Nanobody substitutions against a Naegleria glyoxalase-family protein

The target is a glyoxalase/fosfomycin resistance/dioxygenase domain-containing protein from Naegleria, possibly a single domain of it.

Target sequence: MRVSVAPYLFFDGNCEQVLKFYQTALGGDLRLQRYSNLPSTGDHHQVLPNDWNDKILHGSLFLPTNNNELLLMACDHREKGKVHGGYSLSVSVDDPEQGQHIFKALSEGGKVLMKYDKTFWARGYGMLEDQFGITWQVNCH

Starting nanobody (VHH): QVQLVESGGGLVQAGGSLRLSCAASGFTHVIVGVAWYRQAPGKEREWVAAIVPLQDITKYADSVKGRFTISRDNAKNTVYLQMNSLKPEDTAVYYCYVWSLGDYWGQGTQVTVSA

The predicted pose of the binder on its target:
Amino acid sequence: MRVSVAPYLFFDGNCEQVLKFYQTALGGDLRLQRYSNLPSTGDHHQVLPNDWNDKILHGSLFLPTNNNELLLMACDHREKGKVHGGYSLSVSVDDPEQGQHIFKALSEGGKVLMKYDKTFWARGYGMLEDQFGITWQVNCH
Amino acid sequence: QVQLVESGGGLVQAGGSLRLSCAASGFTHVIVGVAWYRQAPGKEREWVAAIVPLQDITKYADSVKGRFTISRDNAKNTVYLQMNSLKPEDTAVYYCYVWSLGDYWGQGTQVTVSA
Repeated sequence: MRVSVAPYLFFDGNCEQVLKFYQTALGGDLRLQRYSNLPSTGDHHQVLPNDWNDKILHGSLFLPTNNNELLLMACDHREKGKVHGGYSLSVSVDDPEQGQHIFKALSEGGKVLMKYDKTFWARGYGMLEDQFGITWQVNCH
Repeated sequence: QVQLVESGGGLVQAGGSLRLSCAASGFTHVIVGVAWYRQAPGKEREWVAAIVPLQDITKYADSVKGRFTISRDNAKNTVYLQMNSLKPEDTAVYYCYVWSLGDYWGQGTQVTVSA
């Protein structure tokens, strides 16, 4: 039996922006379902709030080389999307130059917590908080 | 492959009850939410009820509020629509709908409510 784990992130209206940012930084295939994507065949009822029609009901970013495996999931949520903290997302790569490019892309508009550089345990390692408040580690052993 | 199979429809007298079932199989990705739609002869398909657990959404069309209840049995991968106090205007083909990586529709099950 195989077990897999992927993060599910909650945002308060900017999920599409965040996921596209991650797609640019990490690559991969992005699939989005909006609150407005629910079928509507009548004039009388909305399933979901009107002011969130373009917001993300569910989004998934798949591995660049394997569209059956998730890197992460996210949605817009009015209550759960307020604050991120107490965790870090870890990216592991085989090539230290790839690690440097990912680190630079994720840190754009954000804050470097530990500069990406060679360490005694890794050919490249760094920590950052991205422009959306999510903390990352990029690691190349 | 993805399959949605509705069952539980039939003929019932006004004031009666039916429970519709939608059995889901073959999904390889998270099911974001589920809904029931219906289509009466000569009319457009209309939304009836939806449940989106991660968004804390359970909603009903005004025409069925207080009479219909949507629910899930995760162990059986089955969605239910409990229909009470049925009226002749509830007569329609009822369709199960699932959000996952795409839009998935069942074949429909006929509900007929006689006066």

The site on the target combines strand residues, including Tyr8, Phe10, Gln33, Leu57 and Phe62, with helical Tyr35 and loop residues such as Leu38, Pro39, Val47 and Leu48. Both chains are numbered sequentially, without an antibody numbering scheme. All structures and binding effects here are computed, and nothing has been measured. Each variant is compared with the running best, initially the starting nanobody.

1. Binder Ile57, in CDR2, rests against target Leu48. What does I57L do?

Result: The substitution is predicted to be harmful and is dropped. The variant has no reliably modelled pose, so contacts cannot explain why moving a methyl branch matters.

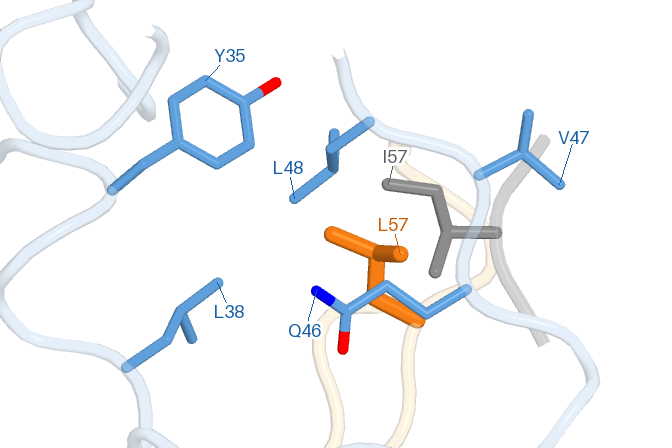
I57L near target Tyr35, Val47 and Leu48, with the old side chain gray, the new one orange and target residues blue. Throughout, dashed lines are the polar contacts of just the one model drawn; the text counts only contacts that most of the models share.

2. Binder Gln55, in CDR2, lies against target Tyr35 and Leu57, and hydrogen-bonds to Tyr35 and the backbone of target Leu57 and Asp76. How does Q55L fare?

Result: Leucine is predicted to be harmful, so glutamine stays. The new pose is uncertain, but a leucine side chain cannot form hydrogen bonds, which is a plausible cause.

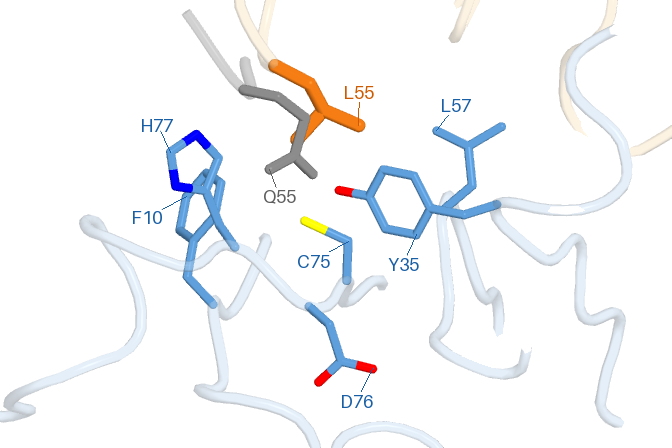
Q55L beside target Tyr35, Leu57 and Asp76.

3. Binder Lys59, in CDR2, only grazes target Val47. What follows from K59L?

Result: This change is predicted to be helpful, and the variant becomes the running best. Leu59 settles against target Leu38, although binder Gln55 loses its hydrogen bond to target Tyr35. A nonpolar side chain probably suits this hydrophobic loop residue better than a charged one.

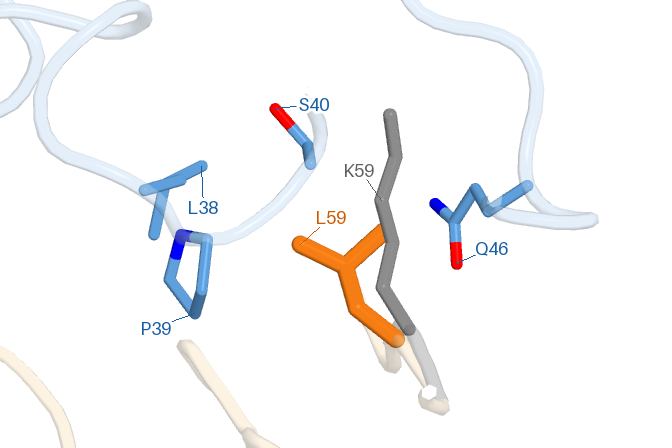
K59L near target Leu38, Pro39 and Ser40, with the old binder laid onto the new pose.

4. Binder Gln55 still touches target Tyr35 and Leu57 and hydrogen-bonds to the latter's backbone. What is the effect of Q55T?

Result: Threonine is predicted to be very harmful and is not kept. The binder cannot be placed with confidence. Although polar, threonine may be too short to reach the target backbone.

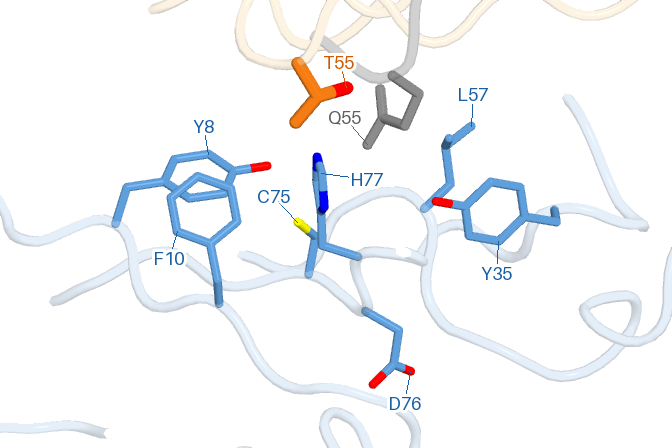
Q55T among target Tyr35, Leu57, Asp76 and His77.

5. With Leu59 in the binder, Gln55 meets target Tyr35 and Leu57 without bonding to the tyrosine. How does Q55L fare in this setting?

Result: Here it is predicted to be very harmful, again without a dependable pose, and Gln55 stays. Its value therefore seems to go beyond the Tyr35 hydrogen bond, perhaps lying in the bond to the target backbone.

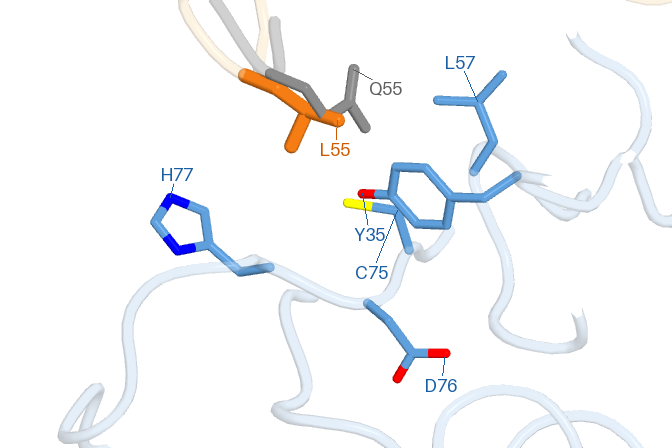
Q55L with target Tyr35, Leu57 and Cys75.

6. Binder Trp99, in CDR3, leans on target Gln33 and Leu38. What happens with W99F?

Result: The swap is predicted to be harmless but brings no gain, so Trp99 remains. Phe99 contacts target Leu38 and Pro39. Elsewhere, binder His29 gains contact with target Phe62, while binder Leu101 loses a backbone hydrogen bond to target Arg31. Either aromatic side chain appears able to cover this patch.

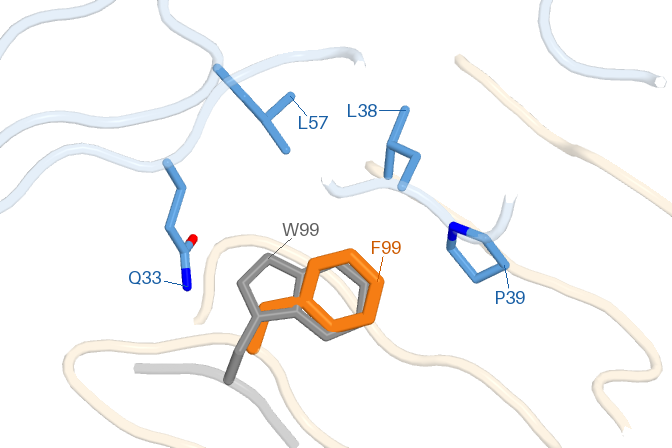
W99F beside target Gln33, Leu38 and Pro39.

7. Binder Leu54, in CDR2, sits against target Tyr8 and Phe10, and its backbone hydrogen-bonds to target His77. What does L54I do?

Result: Isoleucine is predicted to be helpful and joins Leu59 in the running best. It keeps the aromatic contacts, though the His77 bond is absent from this model. Binder His29 gains contact with target Phe62, and binder Ile57 leaves target Tyr35. Branching nearer the backbone may fit the rings better, but the contacts do not settle the reason.

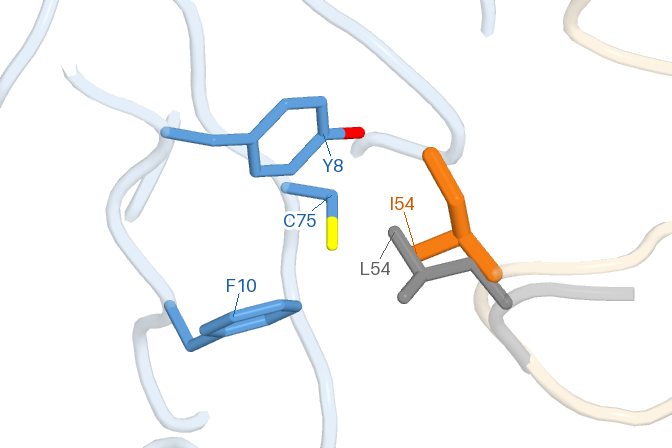
L54I next to target Tyr8, Phe10 and Cys75.

8. Binder Leu101, in CDR3, touches target Phe62. How does L101I compare?

Result: The variant is about level with the running best, so the change is predicted to be harmless and is not adopted. Ile101 touches the same ring, suggesting that this contact tolerates either branching pattern.

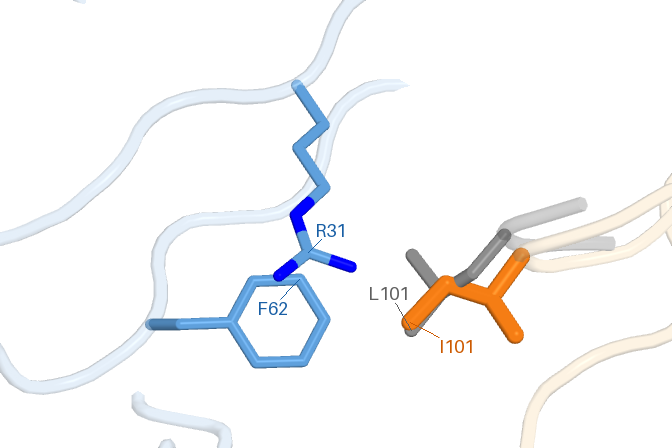
L101I near target Arg31 and Phe62.

9. Binder Ile54 lies against the rings of target Tyr8 and Phe10. What comes of I54Y?

Result: Tyrosine is predicted to be very harmful, and Ile54 stays. Tyr54 makes a backbone hydrogen bond to target His77 but loses the packing against the rings. New contacts appear elsewhere, while binder His29 and Val30 part from target Phe62 and His58, and binder Ser100 loses its backbone bond to target Gln33. The larger side chain probably does not fit and shifts the binder.

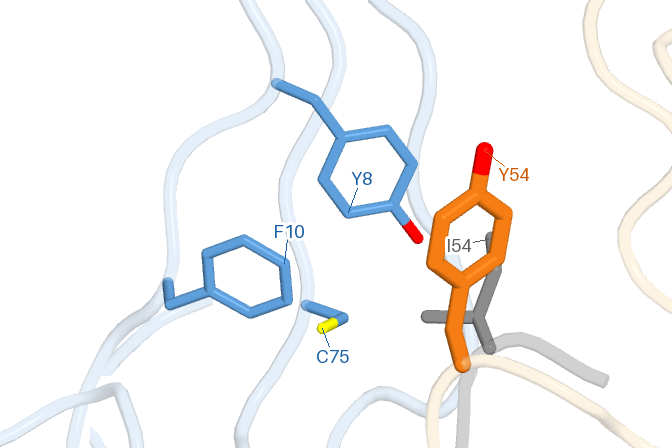
I54Y next to target Tyr8, Phe10 and Cys75.

10. In the running best, binder Leu59 contacts target Leu38 and His44. What does the reversion L59K do?

Result: Going back is predicted to be harmful, so leucine is retained. Lys59 lies against target Val47, and binder Gln55 regains its hydrogen bond to target Tyr35. These gains apparently do not make up for leucine's packing.

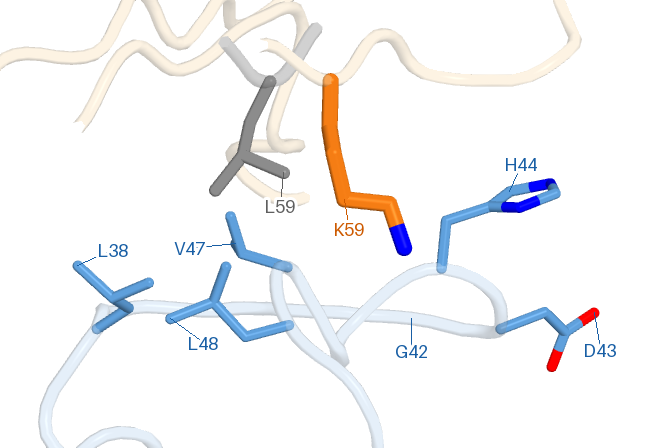
L59K among target Leu38, His44 and Val47.

11. Binder Leu59 again starts against target Leu38 and His44. How does L59A fare?

Result: Alanine is predicted to be harmful and is set aside. It makes no lasting target contact. Other contacts rearrange, with binder His29, Val30 and Val32 losing their packing against target Phe62, His58 and Leu57, respectively. Removing lysine's charge thus seems insufficient, and the position probably needs nonpolar bulk too.

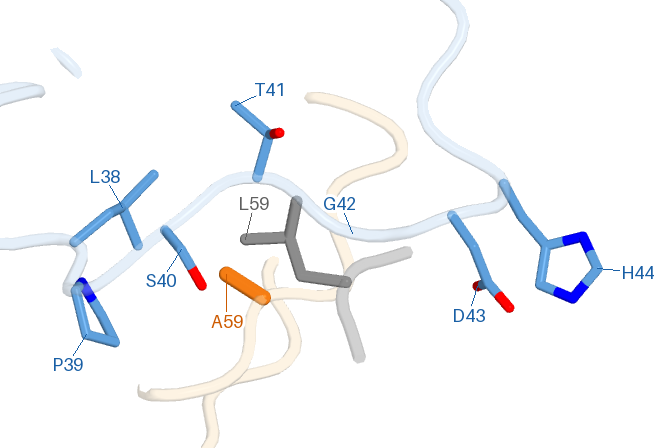
L59A near target Leu38, Pro39 and His44.

12. What happens when L59R puts arginine where binder Leu59 meets target Leu38 and His44?

Result: This substitution is predicted to be harmful, leaving the running best unchanged. Arg59 only brushes target Pro39, Val47 and Leu48, though binder Trp99 gains contact with Pro39. As with lysine, a long charged chain seems a poor replacement for compact hydrophobic packing.

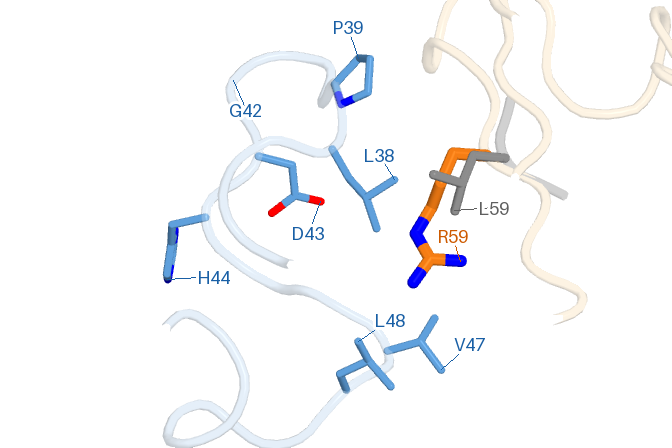
L59R among target Leu38, Pro39, His44, Val47 and Leu48.

13. Binder Gly33, in CDR1, has no consistent contact with the target. What is the effect of G33W?

Result: Tryptophan is predicted to be very helpful and enters the running best. Trp33 covers target Leu38 and Pro39, and binder Val52 now also reaches Leu38. Binder Trp99 trades target Leu38 for Gln33, binder Val30 loosens from target His58, and binder Ser100 loses its backbone bond to Gln33. The broad indole ring likely fills empty space beside the loop, burying enough nonpolar surface to outweigh those losses.

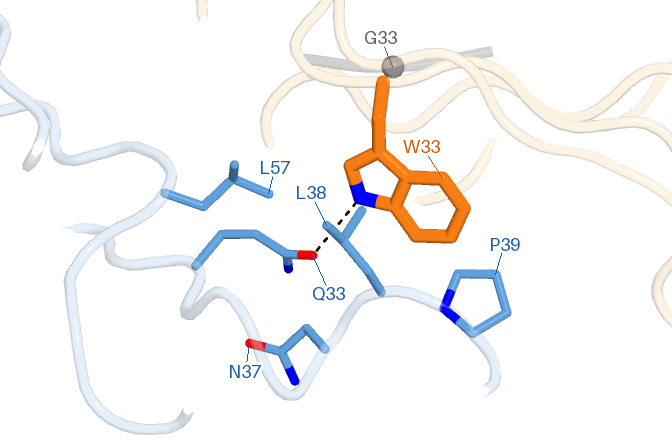
G33W beside target Gln33, Leu38 and Pro39.

14. Binder Val30, in CDR1, now only skims target His58 and Met73. What does V30I do?

Result: The extra carbon is predicted to be harmless, without a clear benefit, so Val30 stays. Ile30 reaches target Tyr8, but that contact apparently adds little.

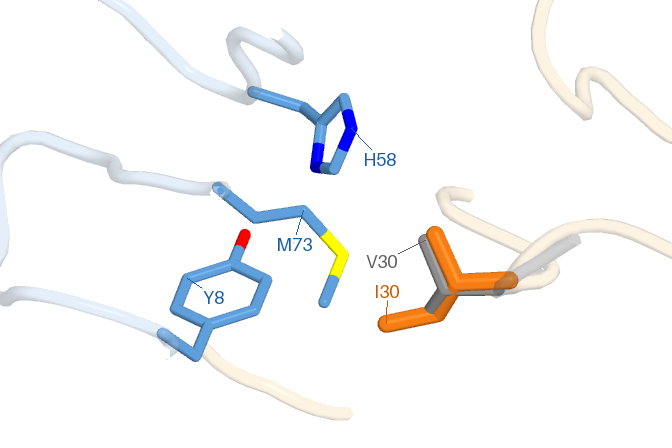
V30I near target Tyr8, His58 and Met73.

15. Binder Thr58, in CDR2, makes glancing contact with target Val47. How does T58Q compare?

Result: Little changes, and the substitution, predicted to be harmless, is not carried forward. Gln58 is just as marginal to Val47, although binder Leu59 picks up target His44. This position probably lies too far out to matter much.

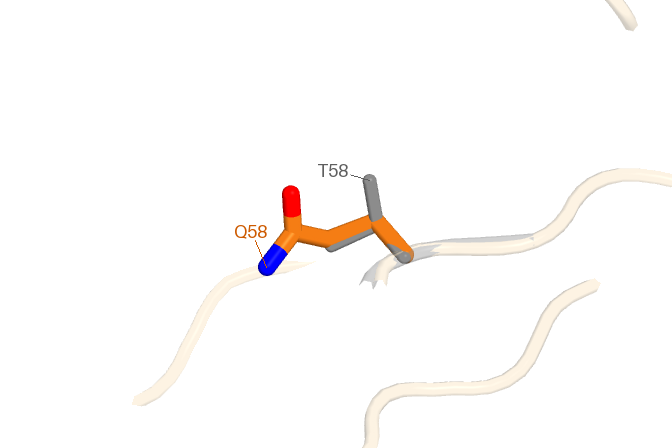
T58Q, with no target residue close enough to be drawn.

16. Binder Ile57 still rests against target Leu48. What follows from I57M?

Result: Methionine is predicted to be harmless but no better, and Ile57 remains. Met57 touches target Val47 as well as Leu48. Its flexible chain may adapt where leucine could not, though leucine was tried in an earlier design.

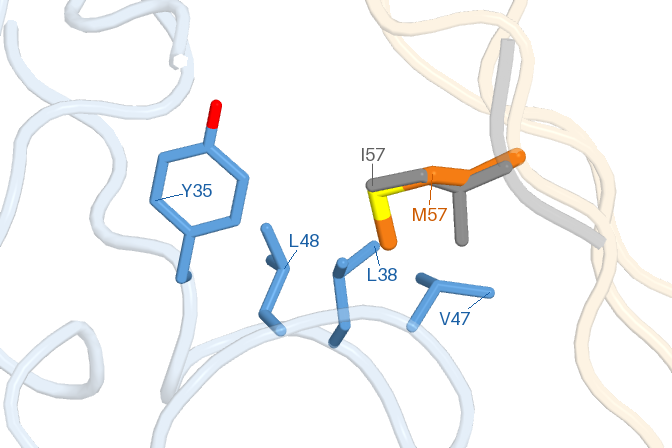
I57M near target Tyr35, Val47 and Leu48.

17. Binder Gln55 contacts target Tyr35 and Leu57 and bonds to the Leu57 backbone. What does Q55N do?

Result: The shorter amide is predicted to be harmful, so glutamine is kept. Asn55 hydrogen-bonds to target Tyr35 but loses the packing and the backbone bond, while binder Leu59 gains target His44. Together with leucine and threonine, this suggests that the position needs both glutamine's reach and its amide.

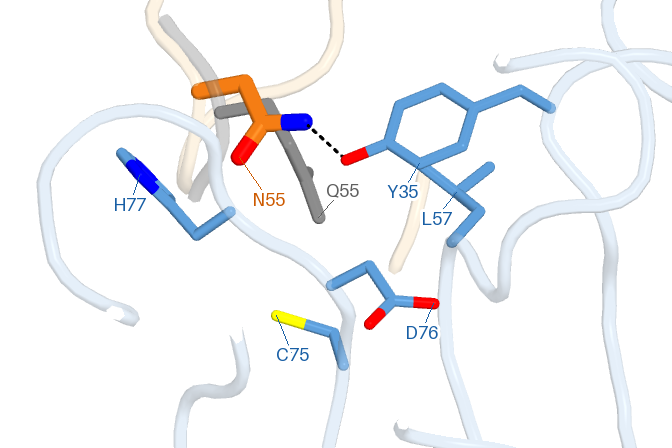
Q55N beside target Tyr35, Leu57 and Asp76.

The best design overall carries G33W/L54I/K59L. It is predicted to be far better than the start, and its interface is modelled with confidence.

Final sequence: QVQLVESGGGLVQAGGSLRLSCAASGFTHVIVWVAWYRQAPGKEREWVAAIVPIQDITLYADSVKGRFTISRDNAKNTVYLQMNSLKPEDTAVYYCYVWSLGDYWGQGTQVTVSA

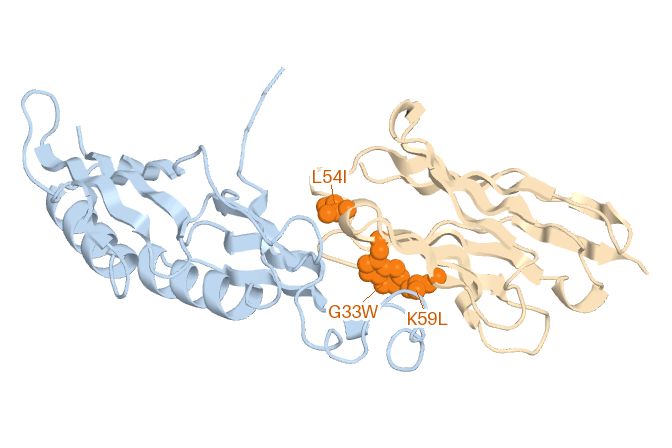
The whole final complex, with the target pale blue, the binder pale orange and side chains that differ from the start as orange spheres.

The predictions favor hydrophobic cover for the target loop at Leu38 and Pro39. The binder supplies it with a large aromatic at position 33 and leucine at 59, supported by Val52 and framework Trp47. They also favor isoleucine at binder position 54 against target Tyr8 and Phe10, with its backbone bond to target His77 present in the final model, and glutamine at 55 to reach the backbone of target Leu57.

Around these, binder His29 and Leu101 meet target Phe62, binder Val32 meets target Leu57 and His58, binder Ile57 meets target Leu48, and binder Trp99 meets target Gln33. The similar side chains tried at binder positions 30, 58, 99 and 101 are tolerated without predicted gain, as is methionine at 57. In the binder, the predictions argue against tyrosine at 54, leucine or a shorter polar residue at 55, leucine at 57, and a positively charged or very small side chain at 59.